Designing a minibinder against a Methylobacterium FG-GAP repeat-containing protein

The chemical problem at this site is that much of it is loop, with polar backbone groups, hydrophobic side chains and charges lying close together. A helical binder has to cover the greasy parts while compensating any polar group it takes away from water. The target is an FG-GAP repeat-containing protein from Methylobacterium, possibly just one domain of it, and the binder has 69 residues. All structures and outcomes here are computed, and none has been checked by experiment.

Target sequence: MIRTGLFWASFVAILAASPVGAQSKAAAYLIQQAISEGCESHRGTMDASGAIERDLDGDGVPDLIIADDGLRCSGPSPRSINCGMQVCSVTFYLRRGPLLRKVHDMLGAGLSVGSERIPKVHMYAHGGRRGFVRWNGSRFD

Starting binder: MLTIKEIDEIFDRMIDYYKKNGKYEEIKSDVEEYKKFLKLFLDGKYDARKYRKFRIIALEFLEFEKSLK

This is the structural model for those sequences.
Amino acid sequence: MIRTGLFWASFVAILAASPVGAQSKAAAYLIQQAISEGCESHRGTMDASGAIERDLDGDGVPDLIIADDGLRCSGPSPRSINCGMQVCSVTFYLRRGPLLRKVHDMLGAGLSVGSERIPKVHMYAHGGRRGFVRWNGSRFD
Amino acid sequence: MLTIKEIDEIFDRMIDYYKKNGKYEEIKSDVEEYKKFLKLFLDGKYDARKYRKFRIIALEFLEFEKSLK
């Protein structure tokens, strides 16, 4: 009687178990700080639309946009304190080594990030006019 | 940094714009909240959270106003 002790190396590639869309530690910290600031003494959550990790300057590493229109606060004011009438704060961070460095902020809403290597970041302004900003090598404009 | 005087001047222009365009109801609630805040502020009852909110609204209108030119 021959026993074939074949173990399948069941390396299930933890292929999809890696957290696709998982935040870096620096991004998670900044998102939590944005929730704390925007909701003040209340609890809050950030929709995916408000925390976008994407290569924004073409250097191959993910950067971060925090858009307060994706923030939902508990309590009497469900919107972030960083929101006005129609638009909210949008803050841009570029990864520089282990840190995410704030490089730009503005007002906007309804963010979408294009598919280009250095993408356009589309949003609308008060009054509904649409526009975009894009990294130009030294700043967003 | 916008001062309370500058915020108030921007609110006056915002009110005028929305009334002239027949859209005052869109901002009426924010304006009523602002006026309550301003009374308290002038009475020395400062609310930093409200100040931040109305500064952001003022900046939002200021940017919109510039876009009309």

In the starting model, the binder's third helix makes most of the contacts, running from target Glu37 and Glu40, along the loop from Ile81 to Val87, to His126 and Gly127. From the other helices, binder Met14 and Ile27 touch target Met85, and binder Tyr18 hydrogen-bonds to target His126. Each trial mutates the reference, meaning the best design so far, and is compared with it. Mutations always refer to the binder.

Trial 1 is p.Glu60Arg, and with it the binder is predicted to hold the target far more loosely. Glu60 lies against target Gly84, Met85, Val87 and His126, hydrogen-bonding to His126 and to the backbone of Met85, Gln86 and Val87. The arginine variant has no reliable modelled pose. A carboxylate is well suited to accepting bonds from backbone NH groups, so a longer, positive donor is probably a poor match for this loop.

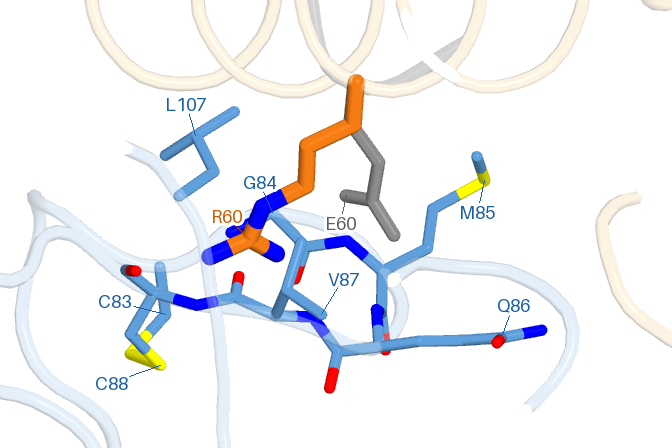
p.Glu60Arg, laid onto the earlier design's pose beside the target loop from Cys83 to Cys88, with the old side chain in gray, the new one in orange and target residues in blue. Here and below, any dashes link polar atoms that lie close in one sampled model; the description keeps to bonds found in a majority of the models.

Trial 2, p.Ile56Asp, is computed to be strongly unfavorable. Ile56 rests against target Asn82, whereas the aspartate variant cannot be placed with confidence. The likely cost is losing a hydrophobic surface and bringing a charge into a sheltered part of the interface.

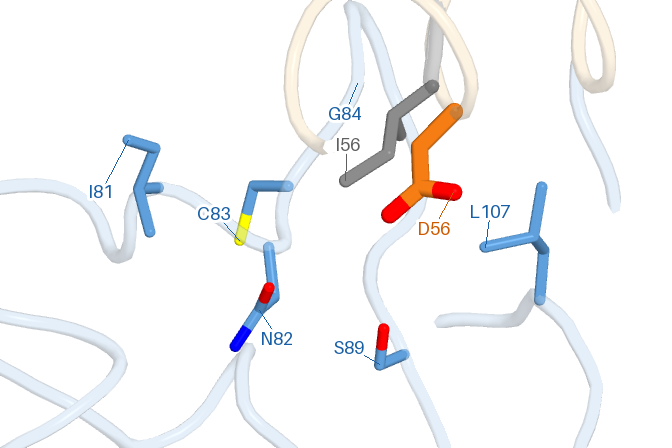
p.Ile56Asp, with target Ile81 to Gly84, Ser89 and Leu107.

Trial 3 is p.Glu60Phe/p.Phe64Asn, and the predicted outcome is a large loss of binding. Phenylalanine cannot make the side-chain hydrogen bonds of Glu60, and asparagine lacks the ring that Phe64 lays over target His126 and Gly127. No trustworthy pose emerges, and the blame cannot be divided between the two mutations.

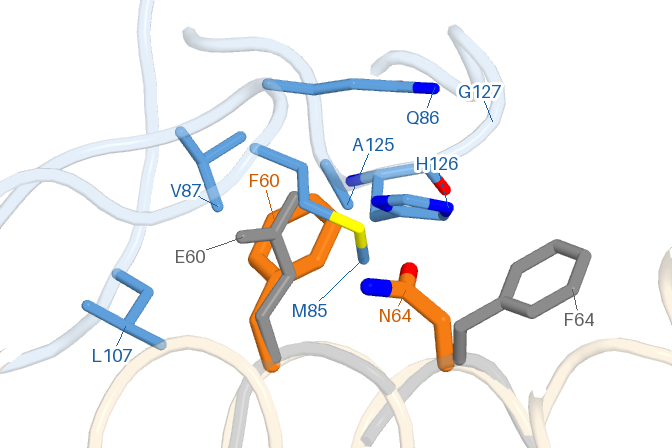
p.Glu60Phe/p.Phe64Asn, laid onto the earlier design's pose near target Met85 to Val87, His126 and Gly127.

In trial 4, the p.Glu63Asp variant is expected to keep the affinity of the reference. Both acids only graze target Leu107, so shortening the side chain seems to sacrifice little. The starting design remains the reference.

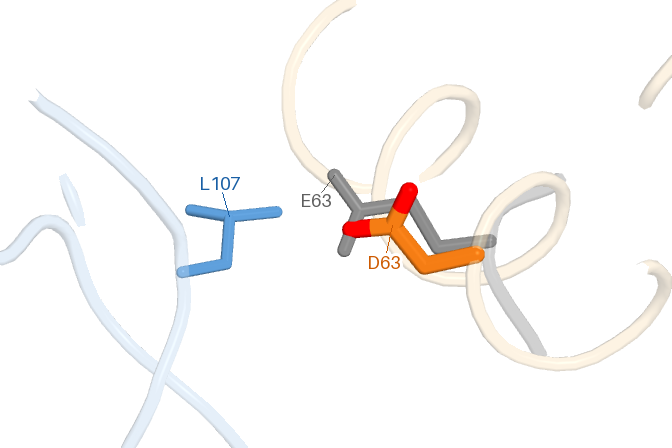
p.Glu63Asp beside target Leu107.

Trial 5 introduces p.Leu59Ile, and the modelled binder grips the target more tightly. Leu59 hardly reaches target Leu107, on a strand, while Ile59 sits properly against it. The two are isomers, so the gain presumably comes from shape, with the shifted branch bringing hydrocarbon closer to the target leucine. This variant becomes the reference.

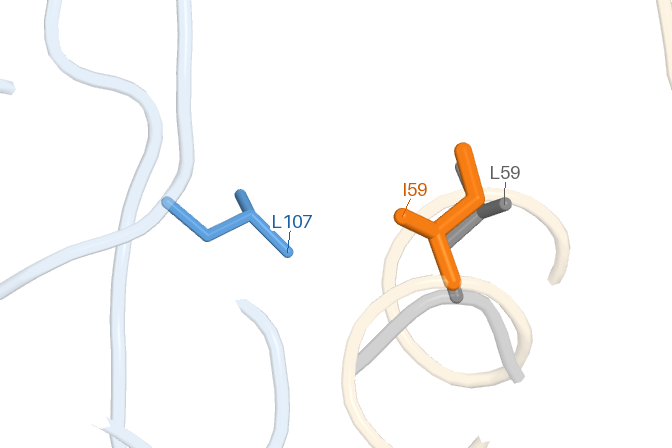
p.Leu59Ile beside target Leu107.

Trial 6, p.Ile57Leu, comes out unfavorable in the prediction. Both side chains lie against target Gly84 and Met85, so the contacts do not explain the loss, though a subtle difference in fit could. Ile57 stays.

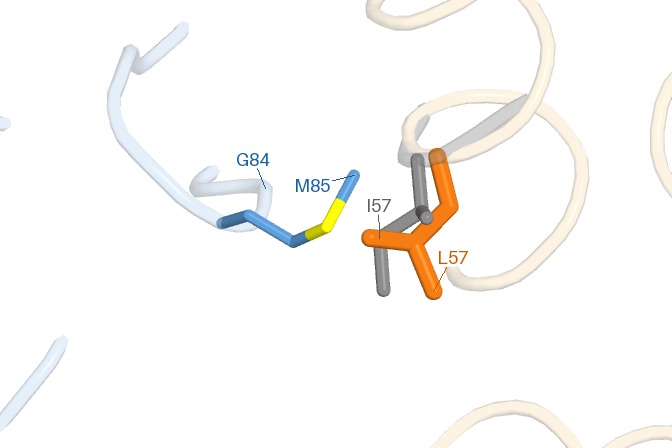
p.Ile57Leu with target Gly84 and Met85.

For trial 7, p.Arg49Asn, the computed result is a gain in binding. Arg49 forms a salt bridge with target Glu40 in the starting model, but in the current reference it merely leans on that residue. Asn49 hydrogen-bonds to Glu40 and touches both it and target Ile81. A short amide may serve better here because it has less flexibility to give up on binding. Asn49 is carried forward with Ile59.

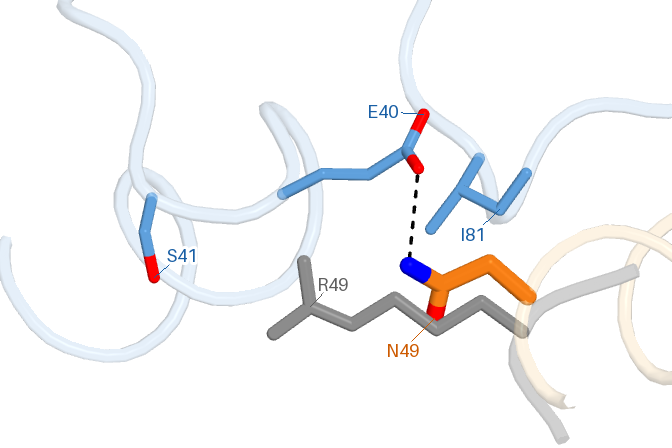
p.Arg49Asn with target Glu40, Ser41 and Ile81.

In trial 8, p.Arg52Lys/p.Ile59Lys is predicted to leave affinity about where it is. Lys52 keeps the salt bridge to target Glu37, with less packing there than arginine, and hydrogen-bonds to target Asn82. Lys59 still lies against target Leu107, plausibly through the hydrocarbon part of its chain, although binder Ile56 loses its own contact with that leucine. Small gains and losses could be cancelling, and neither mutation is kept.

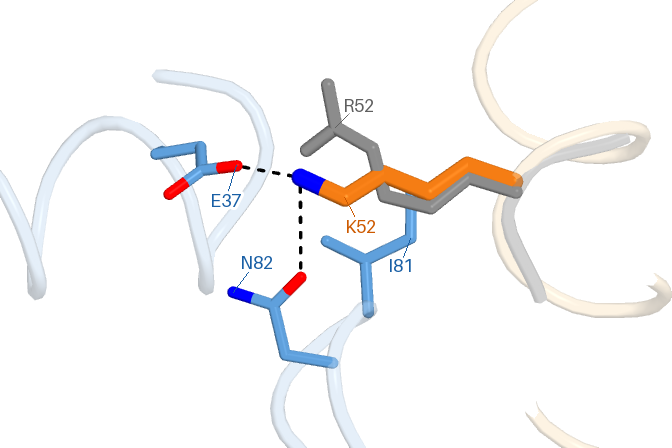
p.Arg52Lys with target Glu37, Ile81 and Asn82.

Trial 9 brings p.Asp30Tyr/p.Phe64Tyr, and the binder is predicted to bind more tightly. Asp30, on the second helix, only brushes target Met85, whereas Tyr30 settles against it, and aromatic rings are generally good partners for methionine. Tyr64 covers target His126 and Gly127 as Phe64 does. The new contact makes Tyr30 the more obvious explanation, but this trial cannot separate the two. Both enter the reference.

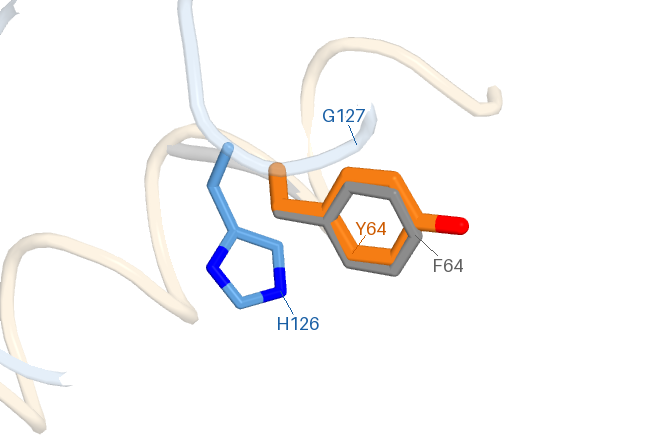
p.Phe64Tyr with target His126 and Gly127.

Trial 10, p.Glu63Gln, has no appreciable computed effect. Glutamine skims target Leu107 just as glutamate does. Taken with the aspartate variant, this suggests that neither the charge nor the exact length matters much at this edge of the interface. Glu63 stays.

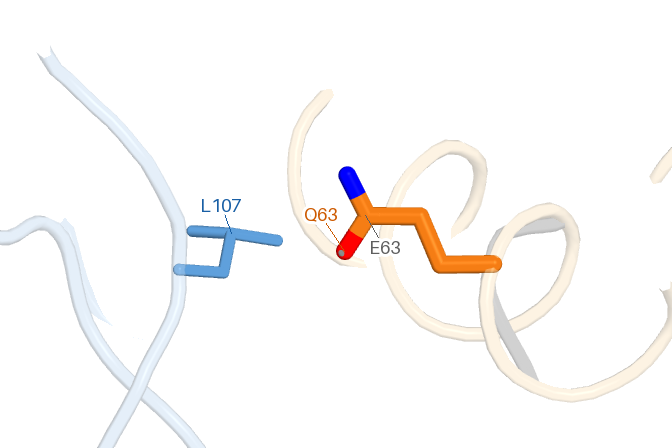
p.Glu63Gln beside target Leu107.

The predicted outcome of trial 11, p.Met1Asp/p.Tyr64Phe, is no real change in binding. Neither residue at position 1 makes lasting contact with the target, and either ring at 64 covers target His126 and Gly127. The hydroxyl therefore looks dispensable, which points toward Tyr30 as the source of the gain in trial 9, provided Asp1 is not masking a difference. The reference is unchanged.

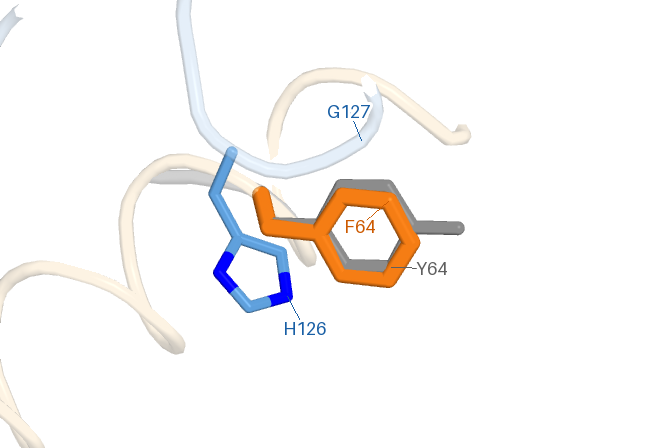
p.Tyr64Phe with target His126 and Gly127.

In trial 12, the p.Ile56Met variant is expected to lose affinity. Met56 keeps the isoleucine's contacts with target Asn82 and Leu107 and also reaches Cys83. However, binder Arg52 no longer touches target Ile81, and binder Ile59 comes away from Leu107. The longer chain seems to gain its contact at its neighbors' expense, so Ile56 is retained.

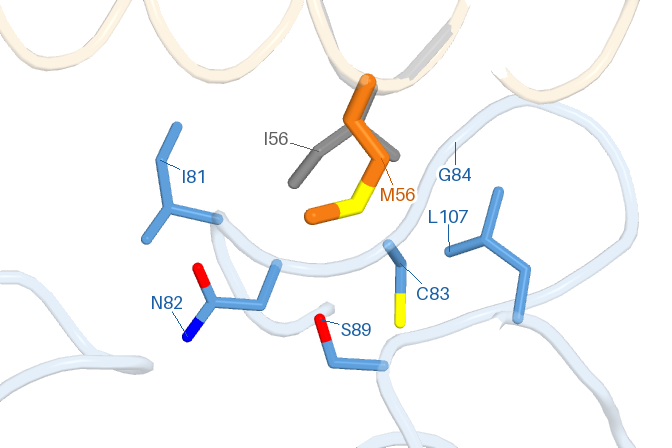
p.Ile56Met with target Ile81 to Gly84, Ser89 and Leu107.

Trial 13 makes p.Arg52Lys on its own, and the modelled binder holds the target much as before. Lysine preserves the salt bridge to target Glu37 and the contact with Ile81, giving up only arginine's packing against Glu37. Either positive side chain appears adequate, and the reference keeps Arg52.

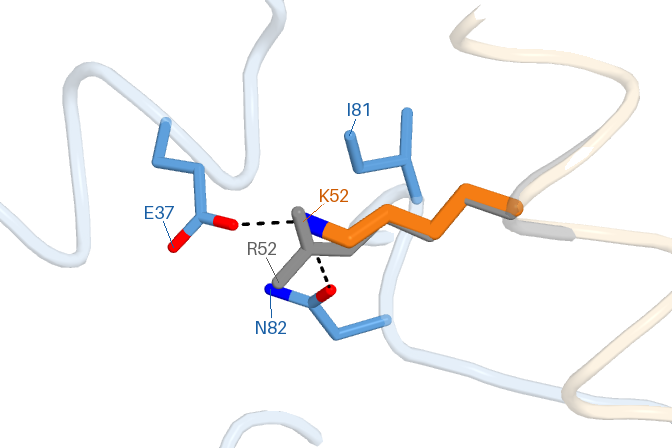
p.Arg52Lys with target Glu37, Ile81 and Asn82.

Trial 14, p.Ile57Met, is neutral by prediction. Met57 meets target Gly84 and Met85 as isoleucine does, while binder Ile27 loses touch with Met85. Since methionine is tolerated and leucine costs something, the position probably depends on detailed shape, with no strict need for isoleucine's branching. The mutation is not kept.

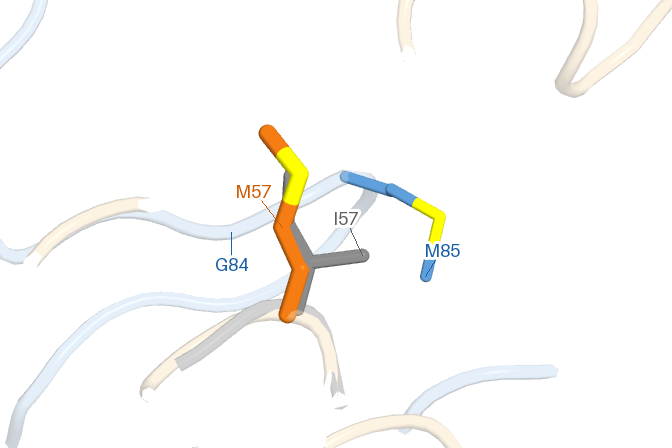
p.Ile57Met with target Gly84 and Met85.

For trial 15, p.Glu60Gln, the computed outcome is a large loss of binding. Gln60 keeps the same packing and still hydrogen-bonds to target His126 and the backbone of Met85 and Gln86, but the bond to the Val87 backbone disappears. Glutamine is almost the same size as glutamate, but it is uncharged and has a donor in place of one accepting oxygen. The inference is that this loop needs the carboxylate itself, which also fits the arginine and phenylalanine variants. Glu60 stays.

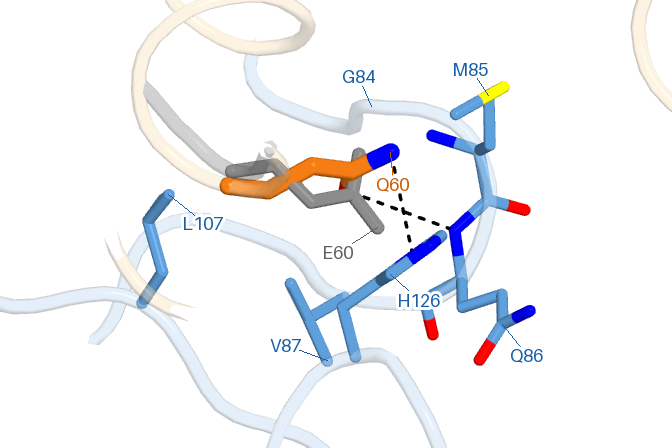
p.Glu60Gln with target Gly84 to Val87, Leu107 and His126.

In trial 16, the p.Met14Ile variant is predicted to match the affinity of the reference. Met14, on the first helix, rests against target Met85, which the shorter isoleucine scarcely reaches. That contact may be expendable because binder Ile27, Tyr30 and Ile57 also surround Met85. The mutation is not adopted.

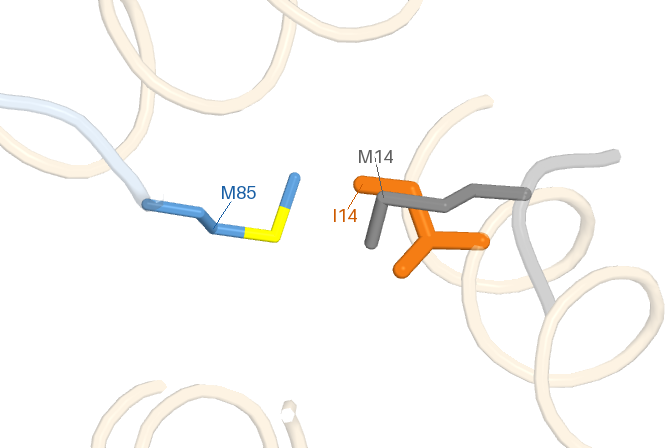
p.Met14Ile beside target Met85.

The best design overall is the one from trial 9, carrying p.Asp30Tyr/p.Arg49Asn/p.Leu59Ile/p.Phe64Tyr. It is predicted to bind far better than the starting design, and its interface is modelled with confidence.

Final binder: MLTIKEIDEIFDRMIDYYKKNGKYEEIKSYVEEYKKFLKLFLDGKYDANKYRKFRIIAIEFLEYEKSLK

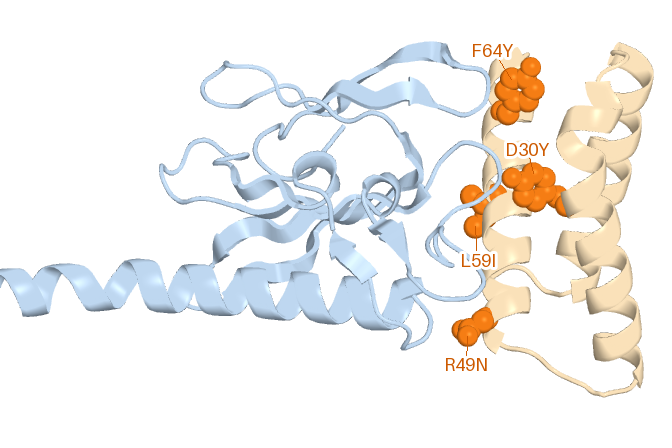
The whole final complex, with the target in pale blue, the binder in pale orange and the side chains that differ from the start as orange spheres.

What the predictions favor most clearly is glutamate at binder position 60, hydrogen-bonded to target His126 and the backbone from Met85 to Val87. Around it they favor well-fitted hydrophobic side chains: isoleucine at 56 against target Asn82 and Leu107, isoleucine or methionine at 57 against Gly84 and Met85, and a residue at 59 that reaches Leu107, as isoleucine does. Tyrosine at 30 probably helps by covering target Met85, and either phenylalanine or tyrosine at 64 suits His126 and Gly127. At the acidic end of the site, they favor asparagine at 49 for target Glu40 and accept arginine or lysine at 52 for Glu37. Binder positions 1, 14 and 63 tolerate the changes tried. The things to avoid, on these predictions, are replacing Glu60 even with glutamine, putting aspartate or methionine at 56, and using leucine at 57 or 59.